# Reading a Minibinder Interface on a Thioredoxin-Family Protein

## The covered surface

The surface covered here is a patch built mostly of loops, where an exposed tryptophan and a proline sit near other greasy side chains and several acidic residues lie toward the edges. It belongs to a putative thioredoxin family protein from Leptospirillum ferrooxidans. The partner is a 93-residue minibinder, which reaches the patch mainly with its N-terminal loop, helix 1 and helix 4.

The structures are computed models, and every change in binding is a prediction, not a measurement.

Target sequence: MCVVPVKASTEGKLAPDISLHDMNGKIWTLSSLRGKWVLLNFWATWCGPCIKEMPDLEHFSQTPTAKRMVILAVSESLASHKKIVDFLGKYHITYTVLNDSFGEVADSYHVRGLPSSALISPDGHLVWFLEGAIPFSSPDFQKTYLPKAFFSGASR

Starting binder sequence: HVLRFAFRLERAAQILLRDTYGVKNPEDFKLSEEVMKDLVKMIDKVLKENLSEEEYKEQKAVFDNNLEEVKKQKTFEAVVDKLIEVGLAYDNR

Backbone model:
Amino acid sequence: MCVVPVKASTEGKLAPDISLHDMNGKIWTLSSLRGKWVLLNFWATWCGPCIKEMPDLEHFSQTPTAKRMVILAVSESLASHKKIVDFLGKYHITYTVLNDSFGEVADSYHVRGLPSSALISPDGHLVWFLEGAIPFSSPDFQKTYLPKAFFSGASR
Amino acid sequence: HVLRFAFRLERAAQILLRDTYGVKNPEDFKLSEEVMKDLVKMIDKVLKENLSEEEYKEQKAVFDNNLEEVKKQKTFEAVVDKLIEVGLAYDNR
Repeated sequence: MCVVPVKASTEGKLAPDISLHDMNGKIWTLSSLRGKWVLLNFWATWCGPCIKEMPDLEHFSQTPTAKRMVILAVSESLASHKKIVDFLGKYHITYTVLNDSFGEVADSYHVRGLPSSALISPDGHLVWFLEGAIPFSSPDFQKTYLPKAFFSGASR
Repeated sequence: HVLRFAFRLERAAQILLRDTYGVKNPEDFKLSEEVMKDLVKMIDKVLKENLSEEEYKEQKAVFDNNLEEVKKQKTFEAVVDKLIEVGLAYDNR
């Protein structure tokens, strides 16, 4: 199979659980986020295309739309905690970053390349999984990537 | 752009460190000569498993021609950066 966005065969299924530390030591468990929309972003410090999209994701994270969801940027970097924190400081990143330095979450989501992103519904089901950069700052982002259920109040 | 080869290389390195060297924290990882030797073998395996025979021969030649520079790198991130620089990031378009 060519490396393409994950197809409908994975959509609607219960998303693999996550239990990872953020950069401040807080543990984030996906199954504890029921009732909330969750946007996962898989990235790494060596991933040029990931770095190019980081300003867009940071800007999006500050919007009213993003405040209605939980953004979790999952680092796949084989790097120390300090190196990841220093990297995030260099690029002025404020959204939540989780450390998957041995790739177990990436494996459970069948990530094949970076960047990749996933949207998870409040009932914990995978809505979509996509490879490649998402134009988070585009005017059309909401129309393309957020389903009607997001806007109907399911995320509240 | 999607970086598939570099990602697969990192996955292979993560497995090597965890399963062969028992590394539990990235802070404990050291890119010793022994680890580098195993990493070089693993890079070859990743190339062979993910490329056609013709593509493998081409990329293997690039890797071999740059091997001494790769061996000088002190971190895994620097190894990946060097591989991308010399053109081994096959899906980097």

In the target, Trp46, Cys47 and Pro49 belong to the Trp-Cys-Gly-Pro-Cys motif typical of thioredoxins. Each candidate below carries one or more substitutions in the binder and is compared with the incumbent, the best design so far. Try to guess each outcome before reading the result.

## Trp46, Ser80 and the Glu131 edge

Can a slightly larger side chain fit where helix 1 meets Trp46? The candidate is Ala6Val. In the incumbent, the binder's Ala6 lies against the target's Trp46.

Result: predicted affinity falls, and Ala6 stays. Val6 still touches Trp46, and the binder's Phe7 now reaches that tryptophan too. Extra contact evidently isn't enough; the added bulk of valine may crowd this spot.

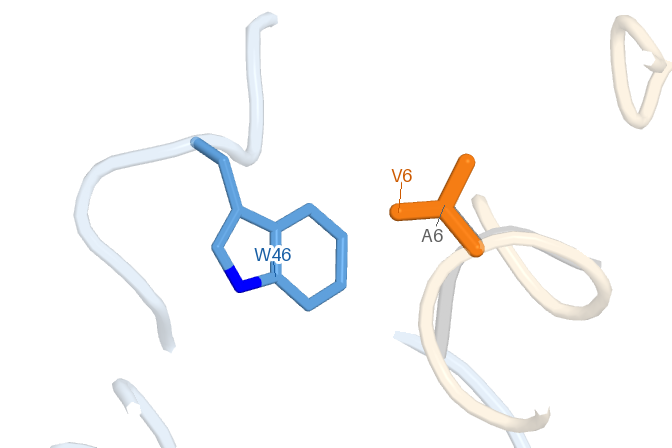
Ala6Val in close-up, with the old side chain gray, the new one orange and the target's Trp46 blue. These views use one predicted model apiece and draw its polar contacts as dashes; only those that persist from model to model count as bonds in the text.

What does an aromatic ring do at the rim of the interface? The candidate is Glu27Phe, in a binder loop. Glu27 rests on the target's Ser80, and its side chain hydrogen-bonds to the backbone of His81.

Result: predicted affinity falls sharply, so Glu27 is kept. The model doesn't place this variant reliably enough for its contacts to be read. A likely reason is that phenylalanine cannot replace the charge and hydrogen bonding of glutamate at this polar edge.

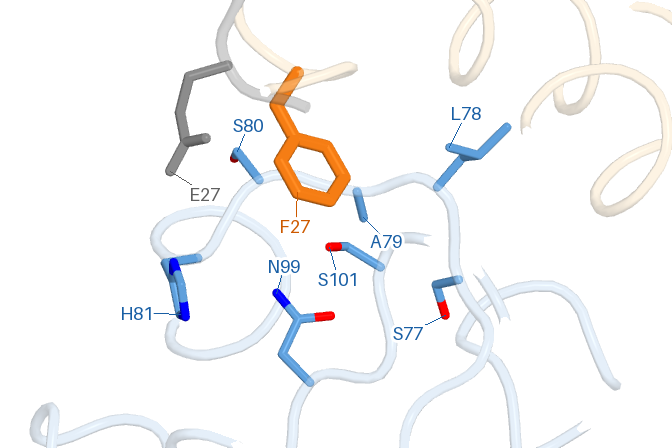
Glu27Phe in close-up, with the target's Ser77, Leu78, Ala79, Ser80, His81, Asn99 and Ser101.

Does one more carbon help near the binder's N-terminus? The candidate is Val2Ile. Val2 sits in the opening loop, against the target's Gly113 and Glu131.

Result: predicted affinity falls, and the incumbent keeps Val2. Ile2 holds both contacts and adds Gly132, so the contacts do not explain the loss.

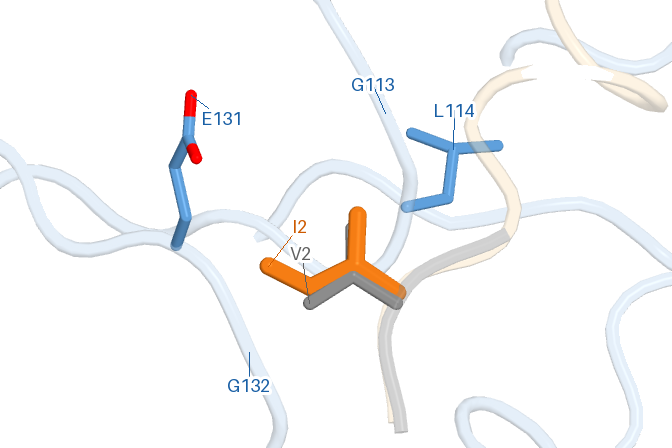
Val2Ile in close-up, with the target's Gly113, Leu114, Glu131 and Gly132.

## From Pro49 to Phe102

What if three positions change together? The candidate combines His1Trp, Gln14Arg and Ile84Leu. His1, in the binder's opening loop, touches the target's Pro49. Gln14, on helix 1, lies against Leu78 and Phe102, while its side chain hydrogen-bonds to the backbone of Glu76 and Ser101. Ile84, on helix 4, has only marginal contact with Trp46.

Result: there is a sharp fall in predicted affinity, and none of the three is carried forward. The variant's contacts can't be read with confidence. Disturbing the hydrogen bonds of Gln14 may contribute, but the three effects cannot be separated.

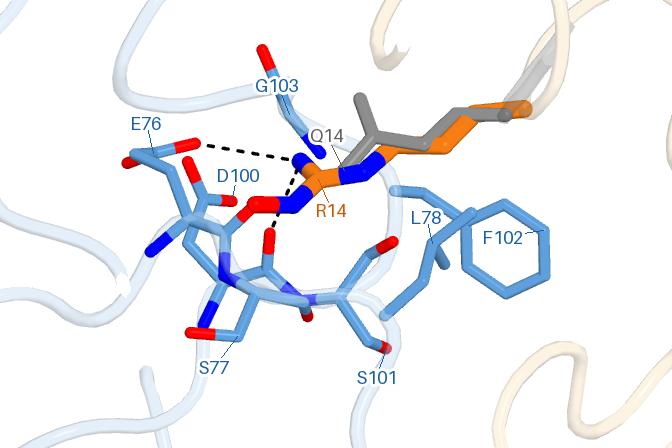
Gln14Arg in close-up, with the target's Glu76, Ser77, Leu78, Asp100, Ser101, Phe102 and Gly103.

How much does the exact shape of a greasy side chain matter beside Trp46 and Pro49? The candidate is Leu3Val. Leu3, in the opening loop, touches the target's Trp46, Cys47 and Pro49, and its backbone hydrogen-bonds to the backbone of Leu114.

Result: predicted affinity holds steady, and the incumbent remains. Val3 gives up Cys47 but keeps the other contacts and the backbone bond, while Phe7 gains contact with Trp46. Both side chains are aliphatic, which may be what this spot chiefly needs.

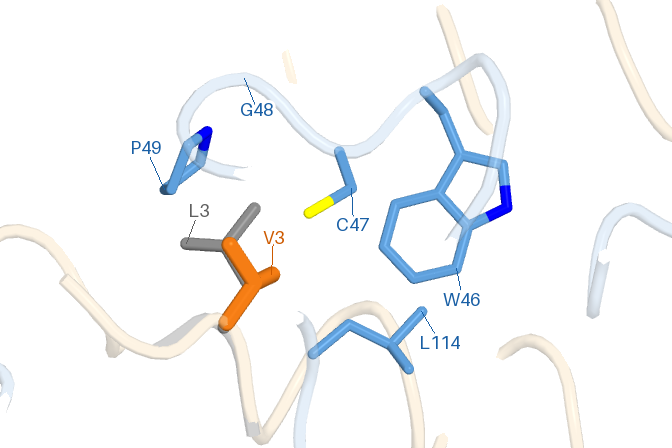
Leu3Val in close-up, with the target's Trp46, Cys47, Gly48, Pro49 and Leu114.

Can charged and polar positions be trimmed or made greasy? The candidate combines Arg4Leu, Gln14Asn and Glu27Leu. Arg4, on helix 1, forms a salt bridge with the target's Glu131. Gln14 and Glu27 make the contacts already described, Gln14 near Leu78 and Phe102, Glu27 at Ser80 and His81.

Result: predicted affinity drops sharply, and all three original residues stay. No dependable contacts can be read for the variant. Leucine cannot form the salt bridge to Glu131, which may be part of the cost, though no single substitution can be blamed.

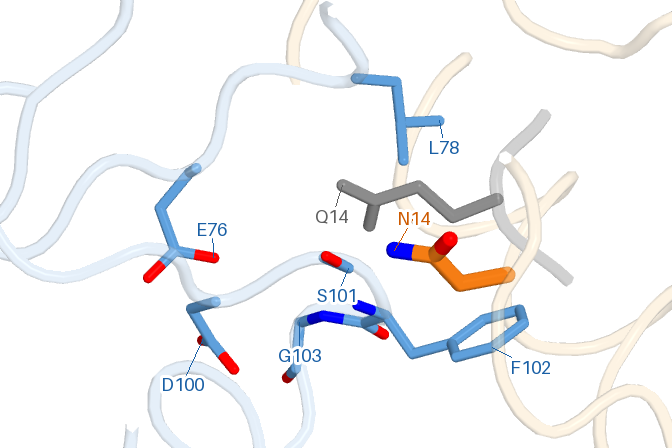
Gln14Asn in close-up, with the target's Glu76, Leu78, Asp100, Ser101, Phe102 and Gly103.

## The Val111 to Leu114 loop, Pro49 and Trp46

Does the large hydrophobic residue on helix 1 need to be aromatic? The candidate is Phe7Ile. Phe7 spans the target's Glu76, Val111, Arg112, Gly113 and Leu114.

Result: predicted affinity falls sharply, so Phe7 remains. The new contacts are too uncertain to describe. Isoleucine is smaller and lacks a ring, so it probably cannot cover the same stretch of loop.

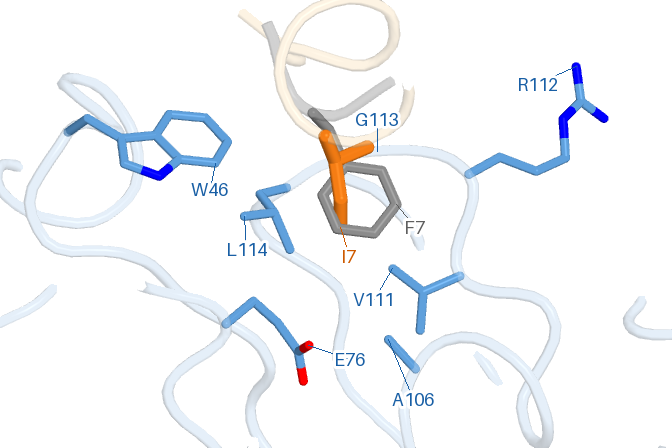
Phe7Ile in close-up, with the target's Trp46, Glu76, Ala106, Val111, Arg112, Gly113 and Leu114.

What does an uncharged polar side chain do at the very first position? The candidate is His1Gln, again where the binder meets Pro49.

Result: predicted affinity rises sharply, and Gln1 becomes part of the incumbent. Gln1 keeps the contact with Pro49, so that contact alone does not explain the size of the gain. Farther away, Leu17 reaches Phe102, while Arg18 touches Glu104 and its side chain hydrogen-bonds to the backbone of Phe102. Phe76 loses Leu78 and Val80 loses Trp46. The gains around Phe102 may help, but their link to position 1 is unclear.

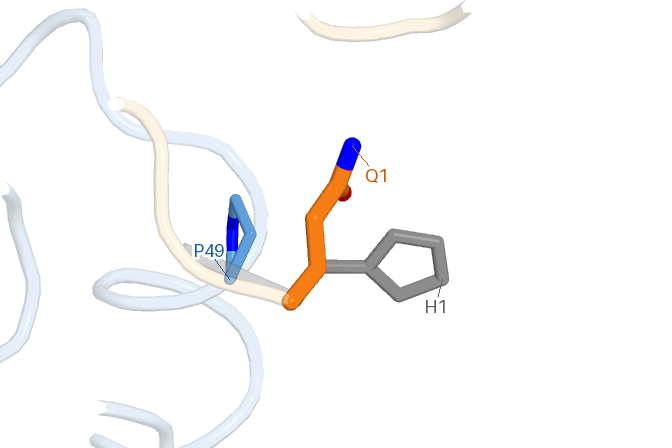
His1Gln in close-up, with the target's Pro49.

Can a large aromatic side chain stand in for a charged one at the middle of helix 1? The candidate is Glu10Trp. Glu10 lies against the target's Trp46, Ser77 and Leu78, and its side chain hydrogen-bonds to Trp46 and to the backbone of Leu78.

Result: predicted affinity is essentially unchanged, and Glu10 is retained. Trp10 touches the same three residues plus Glu76, and its side chain hydrogen-bonds to the Glu76 backbone. Meanwhile, Leu3 loses Trp46, Phe7 loses Glu76, and Arg11 loses its bond to the Phe102 backbone. The wider aromatic surface may offset those losses.

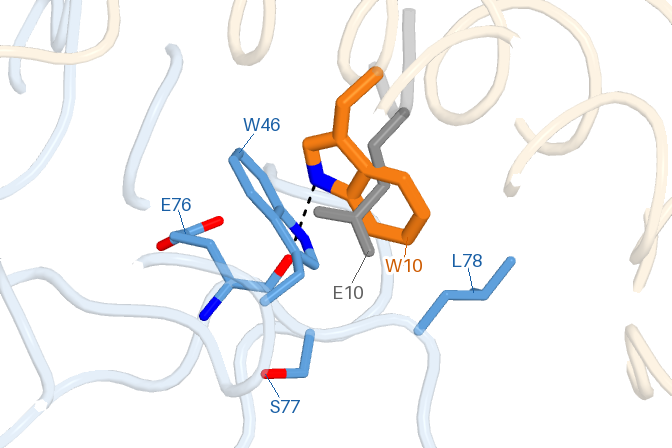
Glu10Trp in close-up, with the target's Trp46, Glu76, Ser77 and Leu78.

What if the small residue facing Trp46 becomes very large? The candidate is Ala6Trp, at the same contact tested earlier with valine.

Result: predicted affinity falls sharply, and Ala6 stays. Trp6 does touch Trp46, but Arg18 loses its salt bridge with Asp107 and Glu77 loses its own with Lys83. Tryptophan is probably too big for this place, in keeping with the smaller loss for valine.

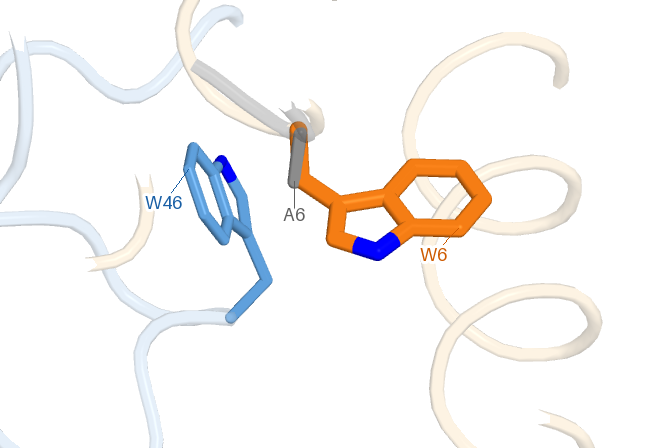
Ala6Trp in close-up, with the target's Trp46.

## Ser80, Leu78 and the helix 4 side

If the charge stays but the side chain shortens, what happens at Ser80? The candidate is Glu27Asp. In the current incumbent, Glu27 touches Ser80, with no bond to His81 seen.

Result: predicted affinity stays about level, and Glu27 remains. Asp27 keeps only a faint contact with Ser80. Since both residues are acidic, the retained charge may matter more here than the reach.

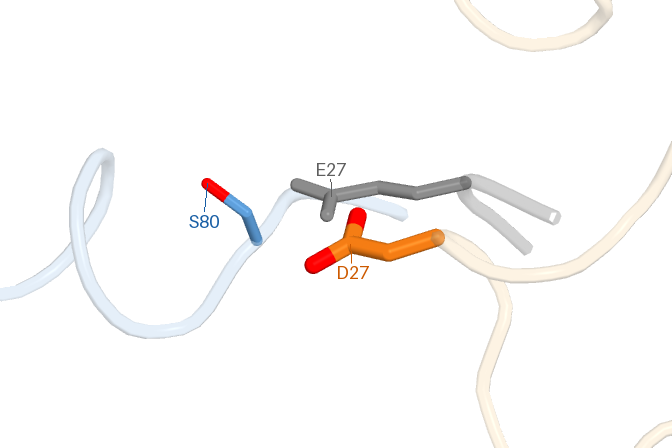
Glu27Asp in close-up, with the target's Ser80.

Can three scattered positions improve together? The candidate combines Gln1Arg, Lys24Ile and Glu77Leu. Gln1 touches Pro49; Lys24, in a loop, only grazes Phe102; and Glu77, on helix 4, has a salt bridge with the target's Lys83.

Result: predicted affinity rises, and all three substitutions enter the incumbent. Arg1 still meets Pro49, Ile24 still only grazes Phe102, and Leu77 trades the salt bridge for contact with Leu78. That greasy pairing may help, but the gain belongs to the trio, not to any one member.

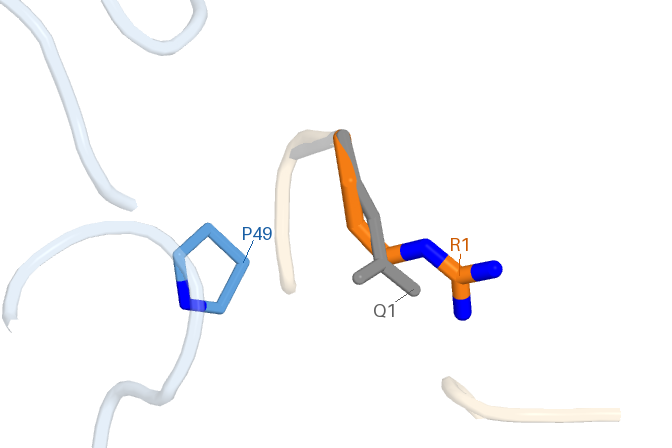
Gln1Arg in close-up, with the target's Pro49.

Does the branching of a greasy side chain matter beside Leu78? The candidate is Leu77Ile, at the helix 4 position that now touches Leu78.

Result: predicted affinity falls, and Leu77 is kept. Ile77 makes only slight contact with Leu78, Ala79 and Ser80, although Phe76 regains Leu78. The two side chains are equal in size, so the different shape of isoleucine probably fits less well.

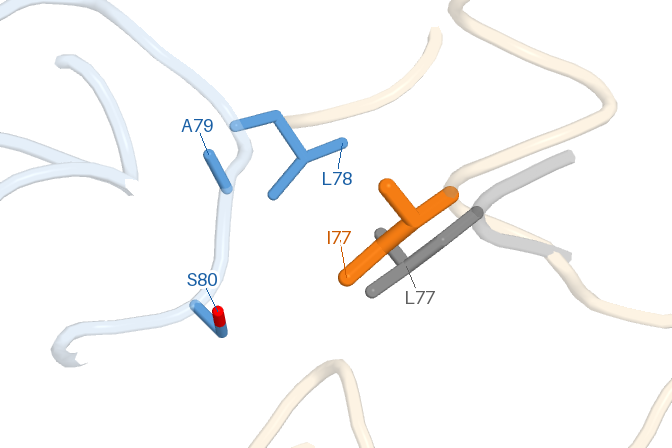
Leu77Ile in close-up, with the target's Leu78, Ala79 and Ser80.

How much does the interface rely on hydrophobic bulk from helix 4? The candidate is Ile84Ala. Ile84 now lies against the target's Trp46.

Result: predicted affinity falls sharply, and Ile84 stays. The variant's own contacts cannot be read reliably. Alanine is much smaller, so lost hydrophobic contact with Trp46 is a reasonable explanation.

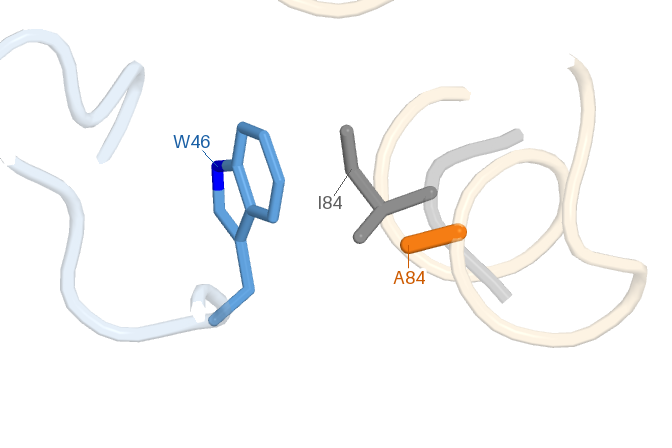
Ile84Ala in close-up, the variant laid onto the earlier design's pose, with the target's Trp46.

## Arg112 and the acidic edges

What can an aromatic ring do near a target arginine? The candidate is Arg8Phe. Arg8, on helix 1, makes no steady contact with the target in the incumbent; in the starting design it sits near Arg112, which carries the same charge.

Result: predicted affinity rises, and Phe8 joins the incumbent. Phe8 lies against Arg112. The Arg4 side chain and the Asn50 backbone each gain a hydrogen bond to the Arg112 backbone, and Arg11 gains a salt bridge with Glu76. In exchange, Phe7 loses Glu76, and Arg11 loses Gly103 and its bond to the Phe102 backbone. Replacing a repelling charge with a ring that can rest on arginine is a plausible reason.

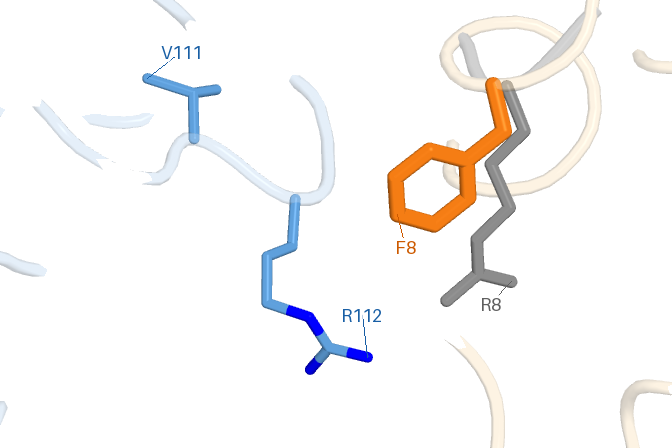
Arg8Phe in close-up, with the target's Val111 and Arg112.

Can helix 1 do without two of its arginines? The candidate combines Arg4Ala, Ala6Asp and Arg18Ile. Arg4 pairs with Glu131 and bonds to the Arg112 backbone, despite the like charge of that arginine. Ala6 touches Trp46. Arg18 pairs with Asp107, lies against Phe102 and Glu104, and hydrogen-bonds to the Phe102 backbone.

Result: predicted affinity falls sharply, and none of the three is adopted. Ala4 merely grazes Arg112, Asp6 still touches Trp46, and Ile18 keeps Phe102 and Glu104. Glu27 gains contact and a hydrogen bond with Ser80, but Arg1 loses Pro49, Leu3 loses Trp46 and Glu10 loses Ser77. The missing salt bridges to Glu131 and Asp107 probably contribute, though the shares are unknown.

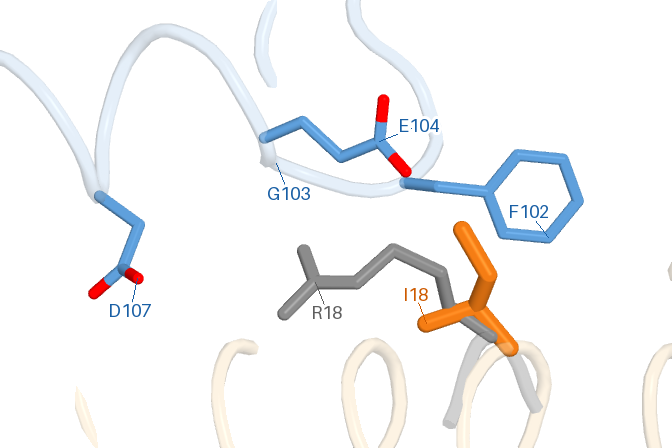
Arg18Ile in close-up, with the target's Phe102, Gly103, Glu104 and Asp107.

## The assembled interface

The overall best is the incumbent carrying Arg1, Phe8, Ile24 and Leu77. Its predicted affinity is far above that of the starting design.

Final binder sequence: RVLRFAFFLERAAQILLRDTYGVINPEDFKLSEEVMKDLVKMIDKVLKENLSEEEYKEQKAVFDNNLEEVKKQKTFLAVVDKLIEVGLAYDNR

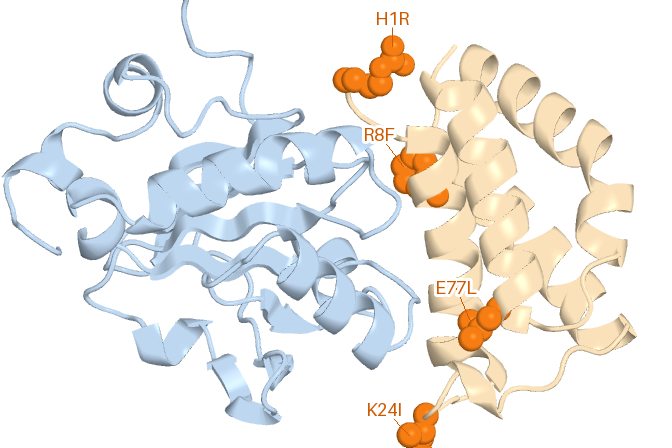
The whole final complex, with the target pale blue, the binder pale orange and the side chains that differ from the start shown as orange spheres.

## What this target wants from a binder

Around Trp46, the predictions favor a small residue at position 6, where valine costs affinity and tryptophan costs more. They also favor real hydrophobic bulk at position 84: alanine does badly, while leucine appears only in a losing trio. Position 3 accepts leucine or valine, and position 10 accepts glutamate or tryptophan.

Along the loop from Val111 to Leu114, the predictions favor phenylalanine at position 7 over isoleucine, and phenylalanine over arginine at position 8, beside Arg112. Nearby, valine is preferred to isoleucine at position 2, for reasons the contacts leave open.

At Pro49, glutamine clearly beats histidine at position 1. Arginine also appears there in the best design, but it arrived with two other substitutions, so its own value is unproven; so is that of Ile24. Beside Leu78, leucine is favored over isoleucine at position 77, while its advantage over glutamate was never isolated.

At the polar edges, an acidic residue suits position 27, and phenylalanine is best avoided. Arginines at 4 and 18, opposite acidic residues, and glutamine at 14 look worth keeping, yet their replacements were tried only in combinations. In short, the predictions favor matching greasy bulk to the space available, placing positive charge opposite the target's acids, and keeping it away from Arg112 unless, as with Arg4, it also has an acidic partner.